Substitutions in a minibinder against a Phenylobacterium amino acid transporter

This site on a Phenylobacterium amino acid transporter asks a binder to cover nonpolar side chains while accommodating the polar and charged groups among them. It spans a helix, several strands and the loops nearby. The starting minibinder, 63 residues long, meets it with two helices and a C-terminal loop.

Target sequence, possibly one domain of the protein: MVKSAINADLAATLDLVAAGCAGLRDDWWVFGGAGMALAGAPGLSPPDVDLIVSERDAAQLIALWNAQLETGGASPLFRSKIFAKADIGPLPVEIMAGFEVREPHGWSPVWPSTRQAVERPGGTLFIPTPAEQAQICRRFGRPKDLARLPALEALI

Starting binder: QEILTEEEKKEKIEIYKKAGEFVISRYKNGKISKEQAEERLENLKKILLSVLTKKSIEAGALK

Predicted complex (target, then binder):
């Protein structure tokens, strides 16, 4: 029997995210380290909860949580049309709309094609399948992303 | 580098108008205070202005 490795701070934050996102109109995902932990990858202690949302749903969450636009942190690898942070629980929640990754031929959208539900006390969360999260890690290609592959691939 | 088209600007304005209407609805339904509503409307206005003057924001996410 496989147990979820979701610590108390992450669990509390995810339950608040589920509640706040229940009214969103488009597909959305918990992503990054929290998304991998929800998929069952062990040993993760993500410092935040990353959300991929549509632009209109980002505006909705900004209104709901009074999220603040994040304008710092240059990254040659990532960009988004909206990047906002909300402080609704123990971990910060990062809201990304129009999220893209730098690939050899330009910027490419990161918008998952799969979606699986994870039920928690606060409501339903959505994540890409473990297979798609692994594909995304390969697209990102950072050492930390590639280090995640064995755990994700074991879940396929 | 690229400037938003007039249609893209209208889309952004509509998105944030609807977000503002949501804030007002929450105030009218007793979910947030008047002060909270004013703060959120001001924040939404600031973000709309930022979005209208930029095409993309580099994200420091996924650390």
């Amino acid at each position: 029997m496989v147990k979820s490795a979701i610590n108390a701070d992450l669990a509390a934050t995810l339950d608040l995210v589920a509640a706040g996102c229940a009214g969103l109109r488009d597909d959305w995902w918990v992503f990054g380290g929290a998304g991998m932990a929800l998929a069952g990858a062990p040993g993760l202690s993500p410092p935040d909860v990353d959300l991929i949302v549509s632009e209109r749903d980002a505006a909705q969450l900004i209104a709901l949580w009074n999220a603040q636009l994040e304008t710092g942190g240059a990254s040659p690898l990532f960009r988004s049309k909206i990047f906002a942070k909300a402080d609704i629980g123990p971990l910060p929640v990062e809201i990304m709309a129009g999220f893209e990754v730098r690939e050899p031929h330009g910027w490419s959208p990161v918008w998952p094609s799969t979606r699986q539900a994870v039920e928690r006390p606060g409501g339903t969360l959505f994540i890409p399948t473990p297979a798609e999260q692994a594909q995304i890690c390969r697209r990102f290609g950072r050492p930390k992303d590639l280090a995640r592959l064995p755990a994700l691939e074991a879940l396929i | 580098q690229e400037i938003l088209t007039e249609e893209e600007k209208k889309e952004k304005i509509e998105i944030y108008k609807k977000a503002g209407e949501f804030v007002i609805s929450r105030y009218k339904n007793g979910k947030i205070s008047k002060e909270q509503a004013e703060e959120r409307l001001e924040n939404l206005k600031k973000i709309l202005l930022s979005v209208l003057t930029k095409k993309s924001i580099e994200a420091g996410a996924l650390k």

All structures are computer models, and all effects on binding are predicted from them rather than measured. Each variant is compared with the parent, the best design up to that point. Residues belong to the binder unless assigned to the target.

(1) Changing isoleucine 57 to leucine is predicted to give a stronger binder. In the terminal loop, Ile57 rests against target Leu69 and makes a backbone hydrogen bond with target Ser80, whereas Leu57 lies against target Lys81. Moving the side-chain branch away from the backbone may let the loop settle differently, although the contacts do not clearly explain the gain. This variant becomes the parent.

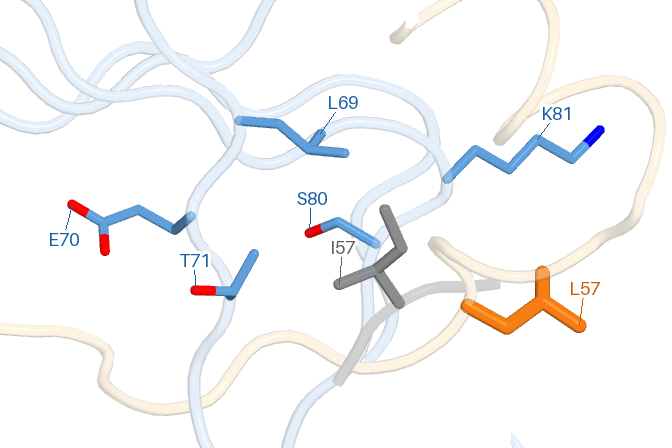
Isoleucine 57 to leucine near target Leu69, Ser80 and Lys81, with the old side chain gray, the new one orange and target residues blue. In every panel, a dashed line is a polar contact in that particular model; only those that persist from model to model count as bonds in the text.

(2) Applied to the parent, glutamate 39 to glutamine strongly disfavors predicted binding. Glu39, on the second helix, hydrogen-bonds to target Asn66, which Gln39 only grazes. Leu62 also loses contact with target Phe78. The charged carboxylate is probably the better acceptor for the asparagine amide, and Glu39 stays.

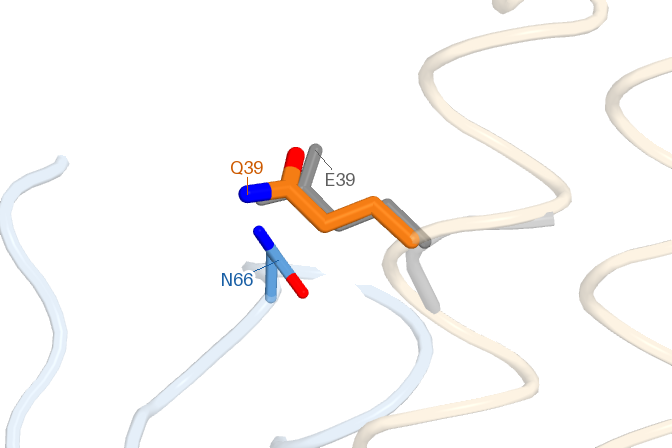
Glutamate 39 to glutamine beside target Asn66.

(3) For modelled binding, valine 23 to isoleucine is very harmful. Val23, on the first helix, sits against target Ala63, but the variant cannot be placed reliably on the target. No contacts are therefore available to explain the cost of the extra carbon, and the parent is kept.

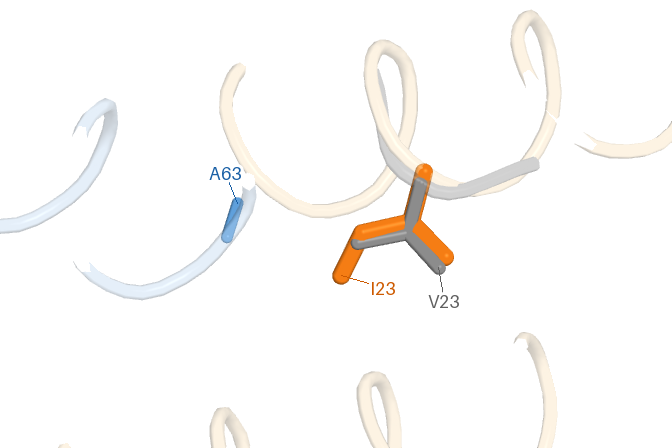
Valine 23 to isoleucine beside target Ala63.

(4) With tyrosine 16 to tryptophan and glutamate 58 to threonine, predicted affinity improves. On the first helix, Tyr16 contacts only target Ala59, while the larger indole also reaches target Ile62 and Ile82. In the loop, the glancing contacts of Glu58 give way to hydrogen bonds from Thr58 to the backbone of target Gly72 and Gly73. Lys12 and Leu57 gain packing, while Leu44 and Leu62 lose some. Both substitutions are carried forward, though this variant cannot apportion the credit.

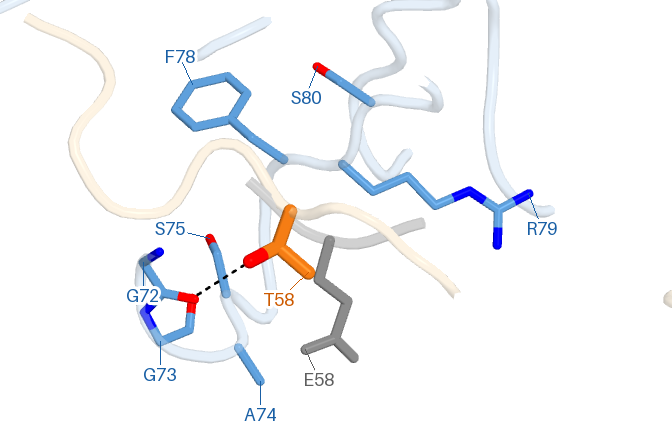
Glutamate 58 to threonine near target Gly72, Gly73 and Ser80.

(5) As for returning threonine 58 to glutamate, the binder is expected to bind about as well as before. The hydrogen bonds to the target glycines disappear, as does the contact of Leu57 with target Ile82. Their loss costs little, which points to Trp16 as the main source of the preceding gain. The parent keeps Thr58.

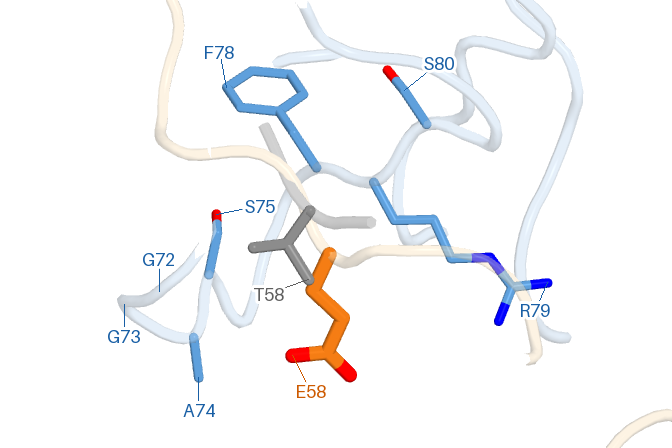
Threonine 58 to glutamate near target Gly72, Gly73 and Ser75.

(6) Carrying valine 23 to isoleucine and leucine 57 to tryptophan, the binder forms a predicted interaction that roughly matches the parent's. Ile23 touches target Ala63 just as valine does, so isoleucine can fit in this background. Trp57 leaves target Leu69 and Ile82 to lie along target Arg79, Ser80, Lys81 and Glu100, and the backbone bond with target Ser80 passes to Thr58. Neither substitution is kept.

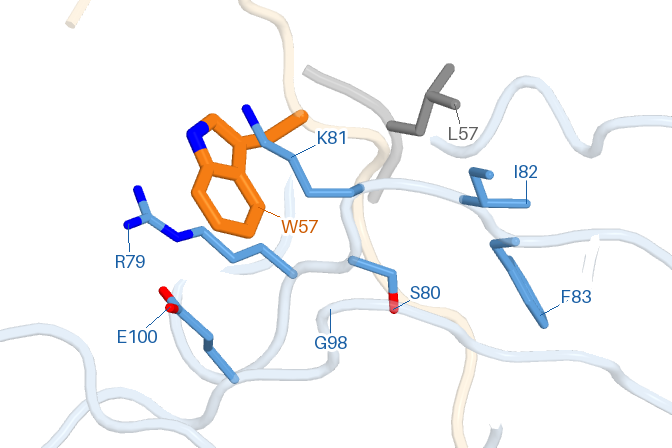
Leucine 57 to tryptophan among target Arg79, Ser80, Lys81 and Glu100.

(7) Changing arginine 26 to valine and isoleucine 47 to leucine is predicted to leave a much weaker binder. On the first helix, Arg26 reaches target Leu64, whereas the short valine finds no lasting partner. On the second, Leu47 preserves the contacts with target Ile62 and Leu69. Despite new contacts elsewhere, Lys12, Phe22 and Arg40 each lose an interaction with the target helix. A looser hold there may explain the decline, but neither substitution is isolated, and both are dropped.

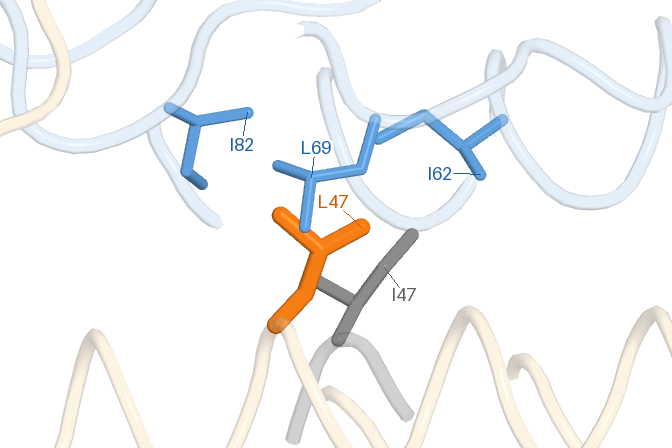
Isoleucine 47 to leucine near target Ile62, Leu69 and Ile82.

(8) Applied together, arginine 40 to isoleucine and leucine 62 to glutamate favor predicted binding. Position 40, on the second helix, trades a hydrogen bond to the backbone of target Leu64 for nonpolar contact with target Ala63, and nearby Asn43 gains a hydrogen bond to target Asn66. In the loop, position 62 gives up target Phe78, Met96 and Phe99 for a salt bridge with target Arg142, at the price of approaching the like-charged target Asp50 and Asp145. Either exchange could contribute, and the pair enters the parent.

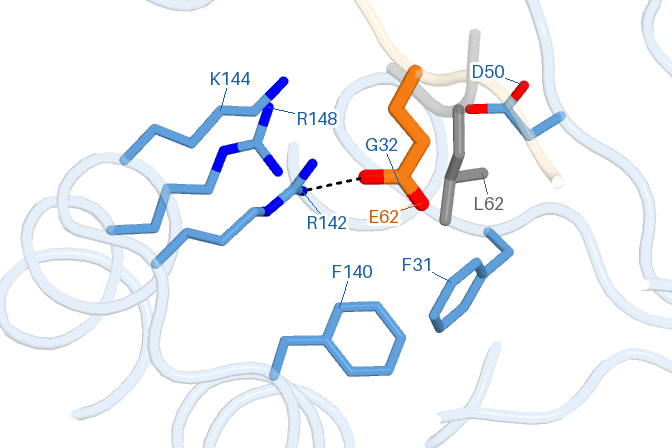
Leucine 62 to glutamate near target Asp50, Phe140 and Arg142.

(9) For modelled binding, leucine 57 to isoleucine with glutamate 62 to leucine is of little consequence. Ile57 exchanges contact with target Lys81 for a backbone bond to target Ser80. Leu62 forfeits the salt bridge but nestles among target Phe31, Phe78, Phe99 and Phe140, so nonpolar burial may compensate for the lost charge pair. The parent stands.

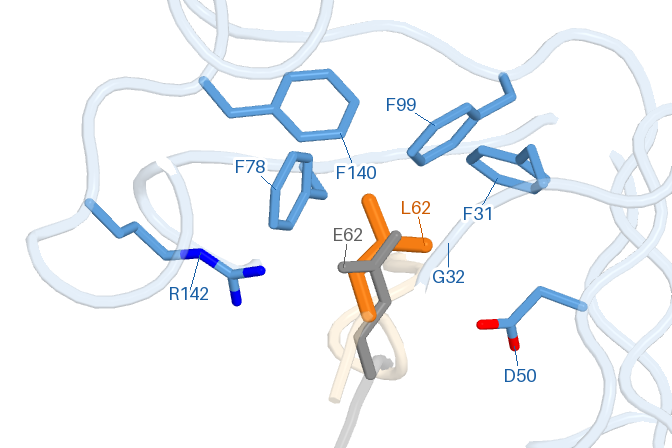
Glutamate 62 to leucine among target Phe31, Phe78, Phe99, Phe140 and Arg142.

(10) With lysine 18 to glutamate and leucine 57 to isoleucine, predicted affinity is retained. The charge reversal on the first helix turns a likely repulsion from target Arg25 into a salt bridge, while Ile57 only skims target Lys81, where leucine packs. The effects may cancel, or both may be small. Neither substitution is adopted.

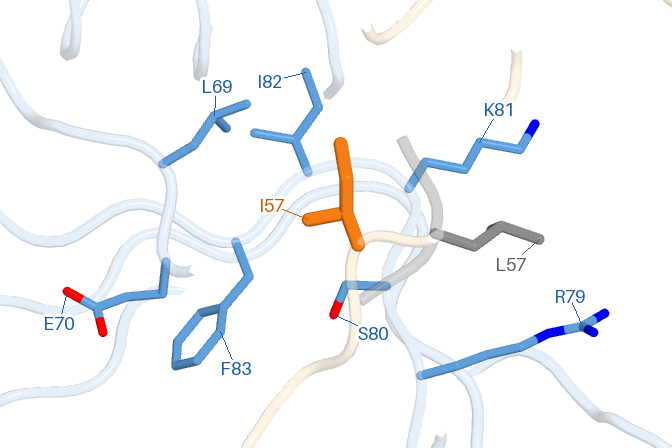
Leucine 57 to isoleucine near target Glu70, Ser80 and Lys81.

(11) After alanine 59 to histidine and glycine 60 to proline, the binder ends up with about the same computed affinity. Ala59 touches target Ser75, whereas His59 spreads over the target strands, including Phe83, Met96 and Phe99, and hydrogen-bonds to target Ser80 and the backbone of target Phe78. Pro60 meets target Gly72 and Phe83. The contacts do not explain why this broader coverage brings no gain, and the parent is unchanged.

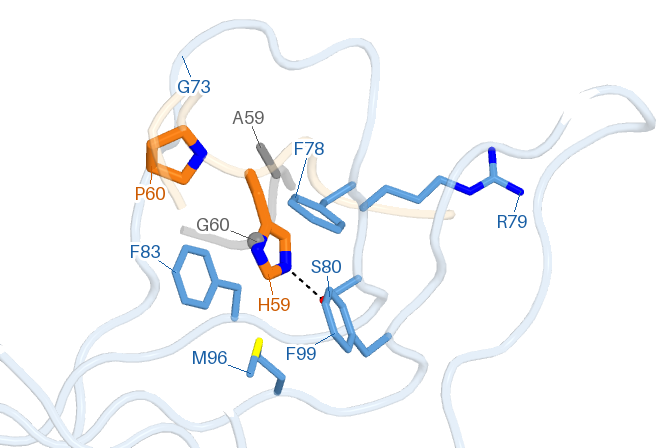
Alanine 59 to histidine and glycine 60 to proline near target Phe78, Ser80 and Phe83.

(12) Carrying lysine 18 to glutamate and isoleucine 40 to arginine, the binder is predicted to bind about as tightly as the parent. Glu18 again pairs with target Arg25, and Arg40 regains its bond to the backbone of target Leu64 while leaving target Ala63. The salt bridge again brings no net benefit, perhaps because water competes for both charges. Lys18 and Ile40 remain.

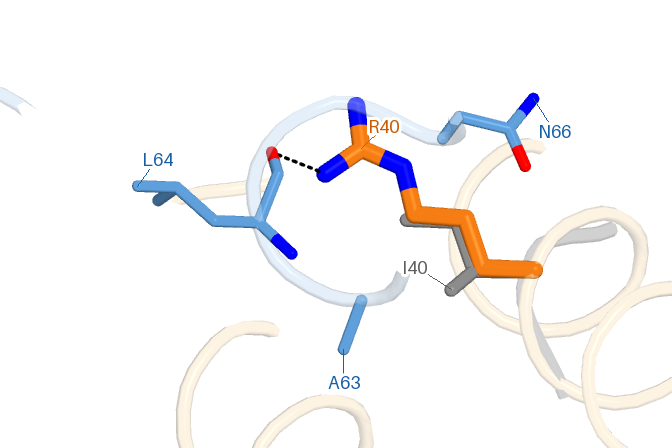
Isoleucine 40 to arginine beside target Ala63, Leu64 and Asn66.

(13) Changing tryptophan 16 to tyrosine and glutamate 62 to lysine is expected to leave a comparable binder. Tyr16 keeps target Ala59 but loses target Ile62, which Leu44 now covers, possibly making up for the smaller ring. Lys62 loses the bridge to target Arg142 and merely brushes target Asp48, Asp50 and Glu94, suggesting that this bridge is dispensable. The parent is retained.

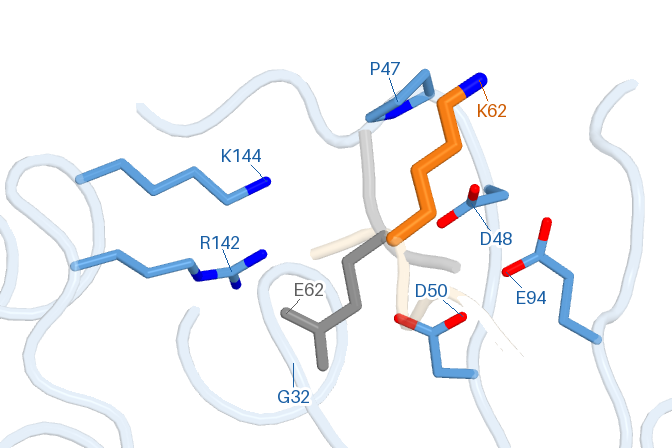
Glutamate 62 to lysine near target Asp48, Asp50, Glu94 and Arg142.

(14) Applied to the current parent, threonine 58 to glutamate is neutral for predicted binding. Here Thr58 hydrogen-bonds to the backbone of target Glu70 and Ser80, whereas Glu58 scarcely reaches target Arg79. The partners of this position shift between models, consistent with a pliable loop that depends little on any one bond. Thr58 stays.

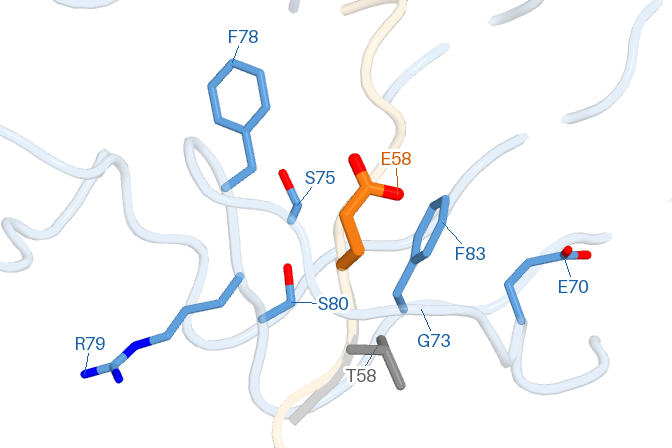
Threonine 58 to glutamate near target Glu70, Arg79 and Ser80.

(15) For computed binding, alanine 61 to proline with glutamate 62 to leucine makes little difference. Ala61 has no persistent partner, while the proline ring leans on target Phe78. Leu62 returns to the target's phenylalanine cluster, where packing again appears to be worth about as much as the salt bridge. Neither substitution is carried forward.

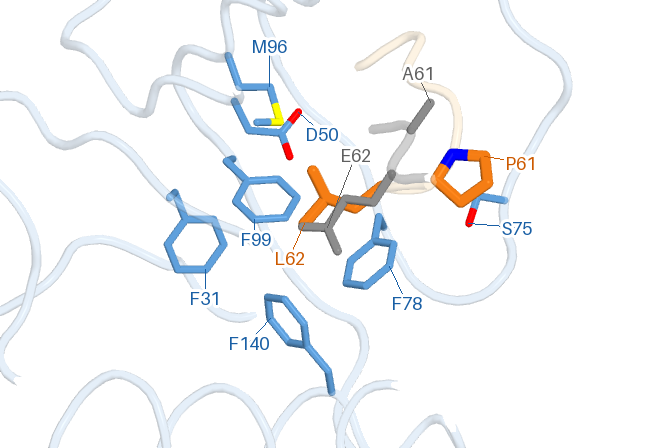
Alanine 61 to proline and glutamate 62 to leucine near target Phe31, Phe78 and Phe99.

(16) With tryptophan 16 to isoleucine and serine 56 to glutamine, predicted affinity falls sharply. Trp16 covers target Ala59 and Ile62, and Ser56 in the loop lightly touches target Ser80, Lys81 and Ile82. Neither replacement holds a stable contact, and the binder sits differently on the target. Loss of the broad aromatic ring is a plausible cause, although Gln56 may contribute. The parent is kept.

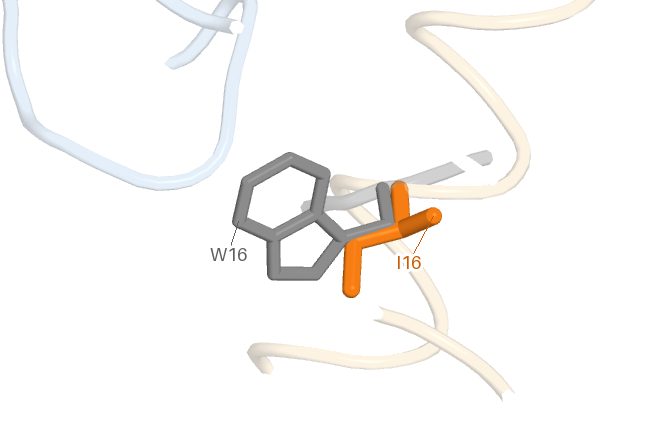
Tryptophan 16 to isoleucine, with the parent laid onto the new pose and no target residue close enough to draw.

The best design overall is variant 8, predicted to bind far better than the start through a confidently modelled interface. It carries Trp16, Ile40, Leu57, Thr58 and Glu62.

Final binder: QEILTEEEKKEKIEIWKKAGEFVISRYKNGKISKEQAEEILENLKKILLSVLTKKSLTAGAEK

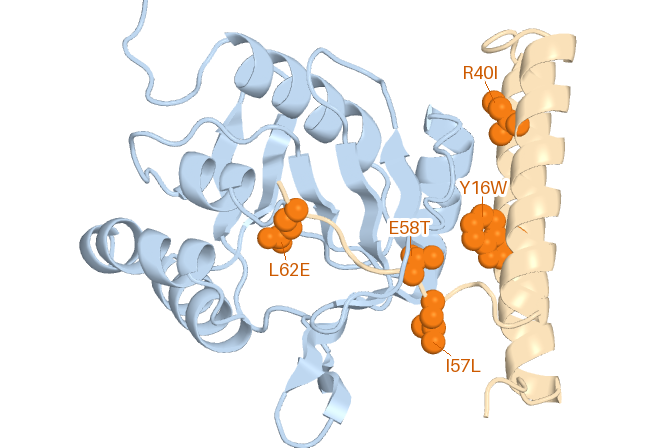
The final complex, with the target pale blue, the binder pale orange and side chains that differ from the start as orange spheres.

The predictions favor a binder that covers the target surface from Ala59 to Leu69 with nonpolar side chains, here Trp16, Ala19, Phe22, Val23, Ile40, Leu44 and Ile47. Polar contacts border this patch: Lys12 pairs with target Glu55, and Glu39 and Asn43 hydrogen-bond to target Asn66. The models prefer glutamate to glutamine at 39 and appear to favor an aromatic ring at 16. The terminal loop is more permissive. Leucine at 57 helps in the starting background, position 58 accepts threonine or glutamate, and position 62 accommodates nonpolar or charged residues in the combinations examined. The changes to avoid lie mainly on the helices: glutamine at 39, isoleucine at 23 as a lone substitution and, on the less certain evidence of paired substitutions, shortening Arg26 or removing the ring at 16.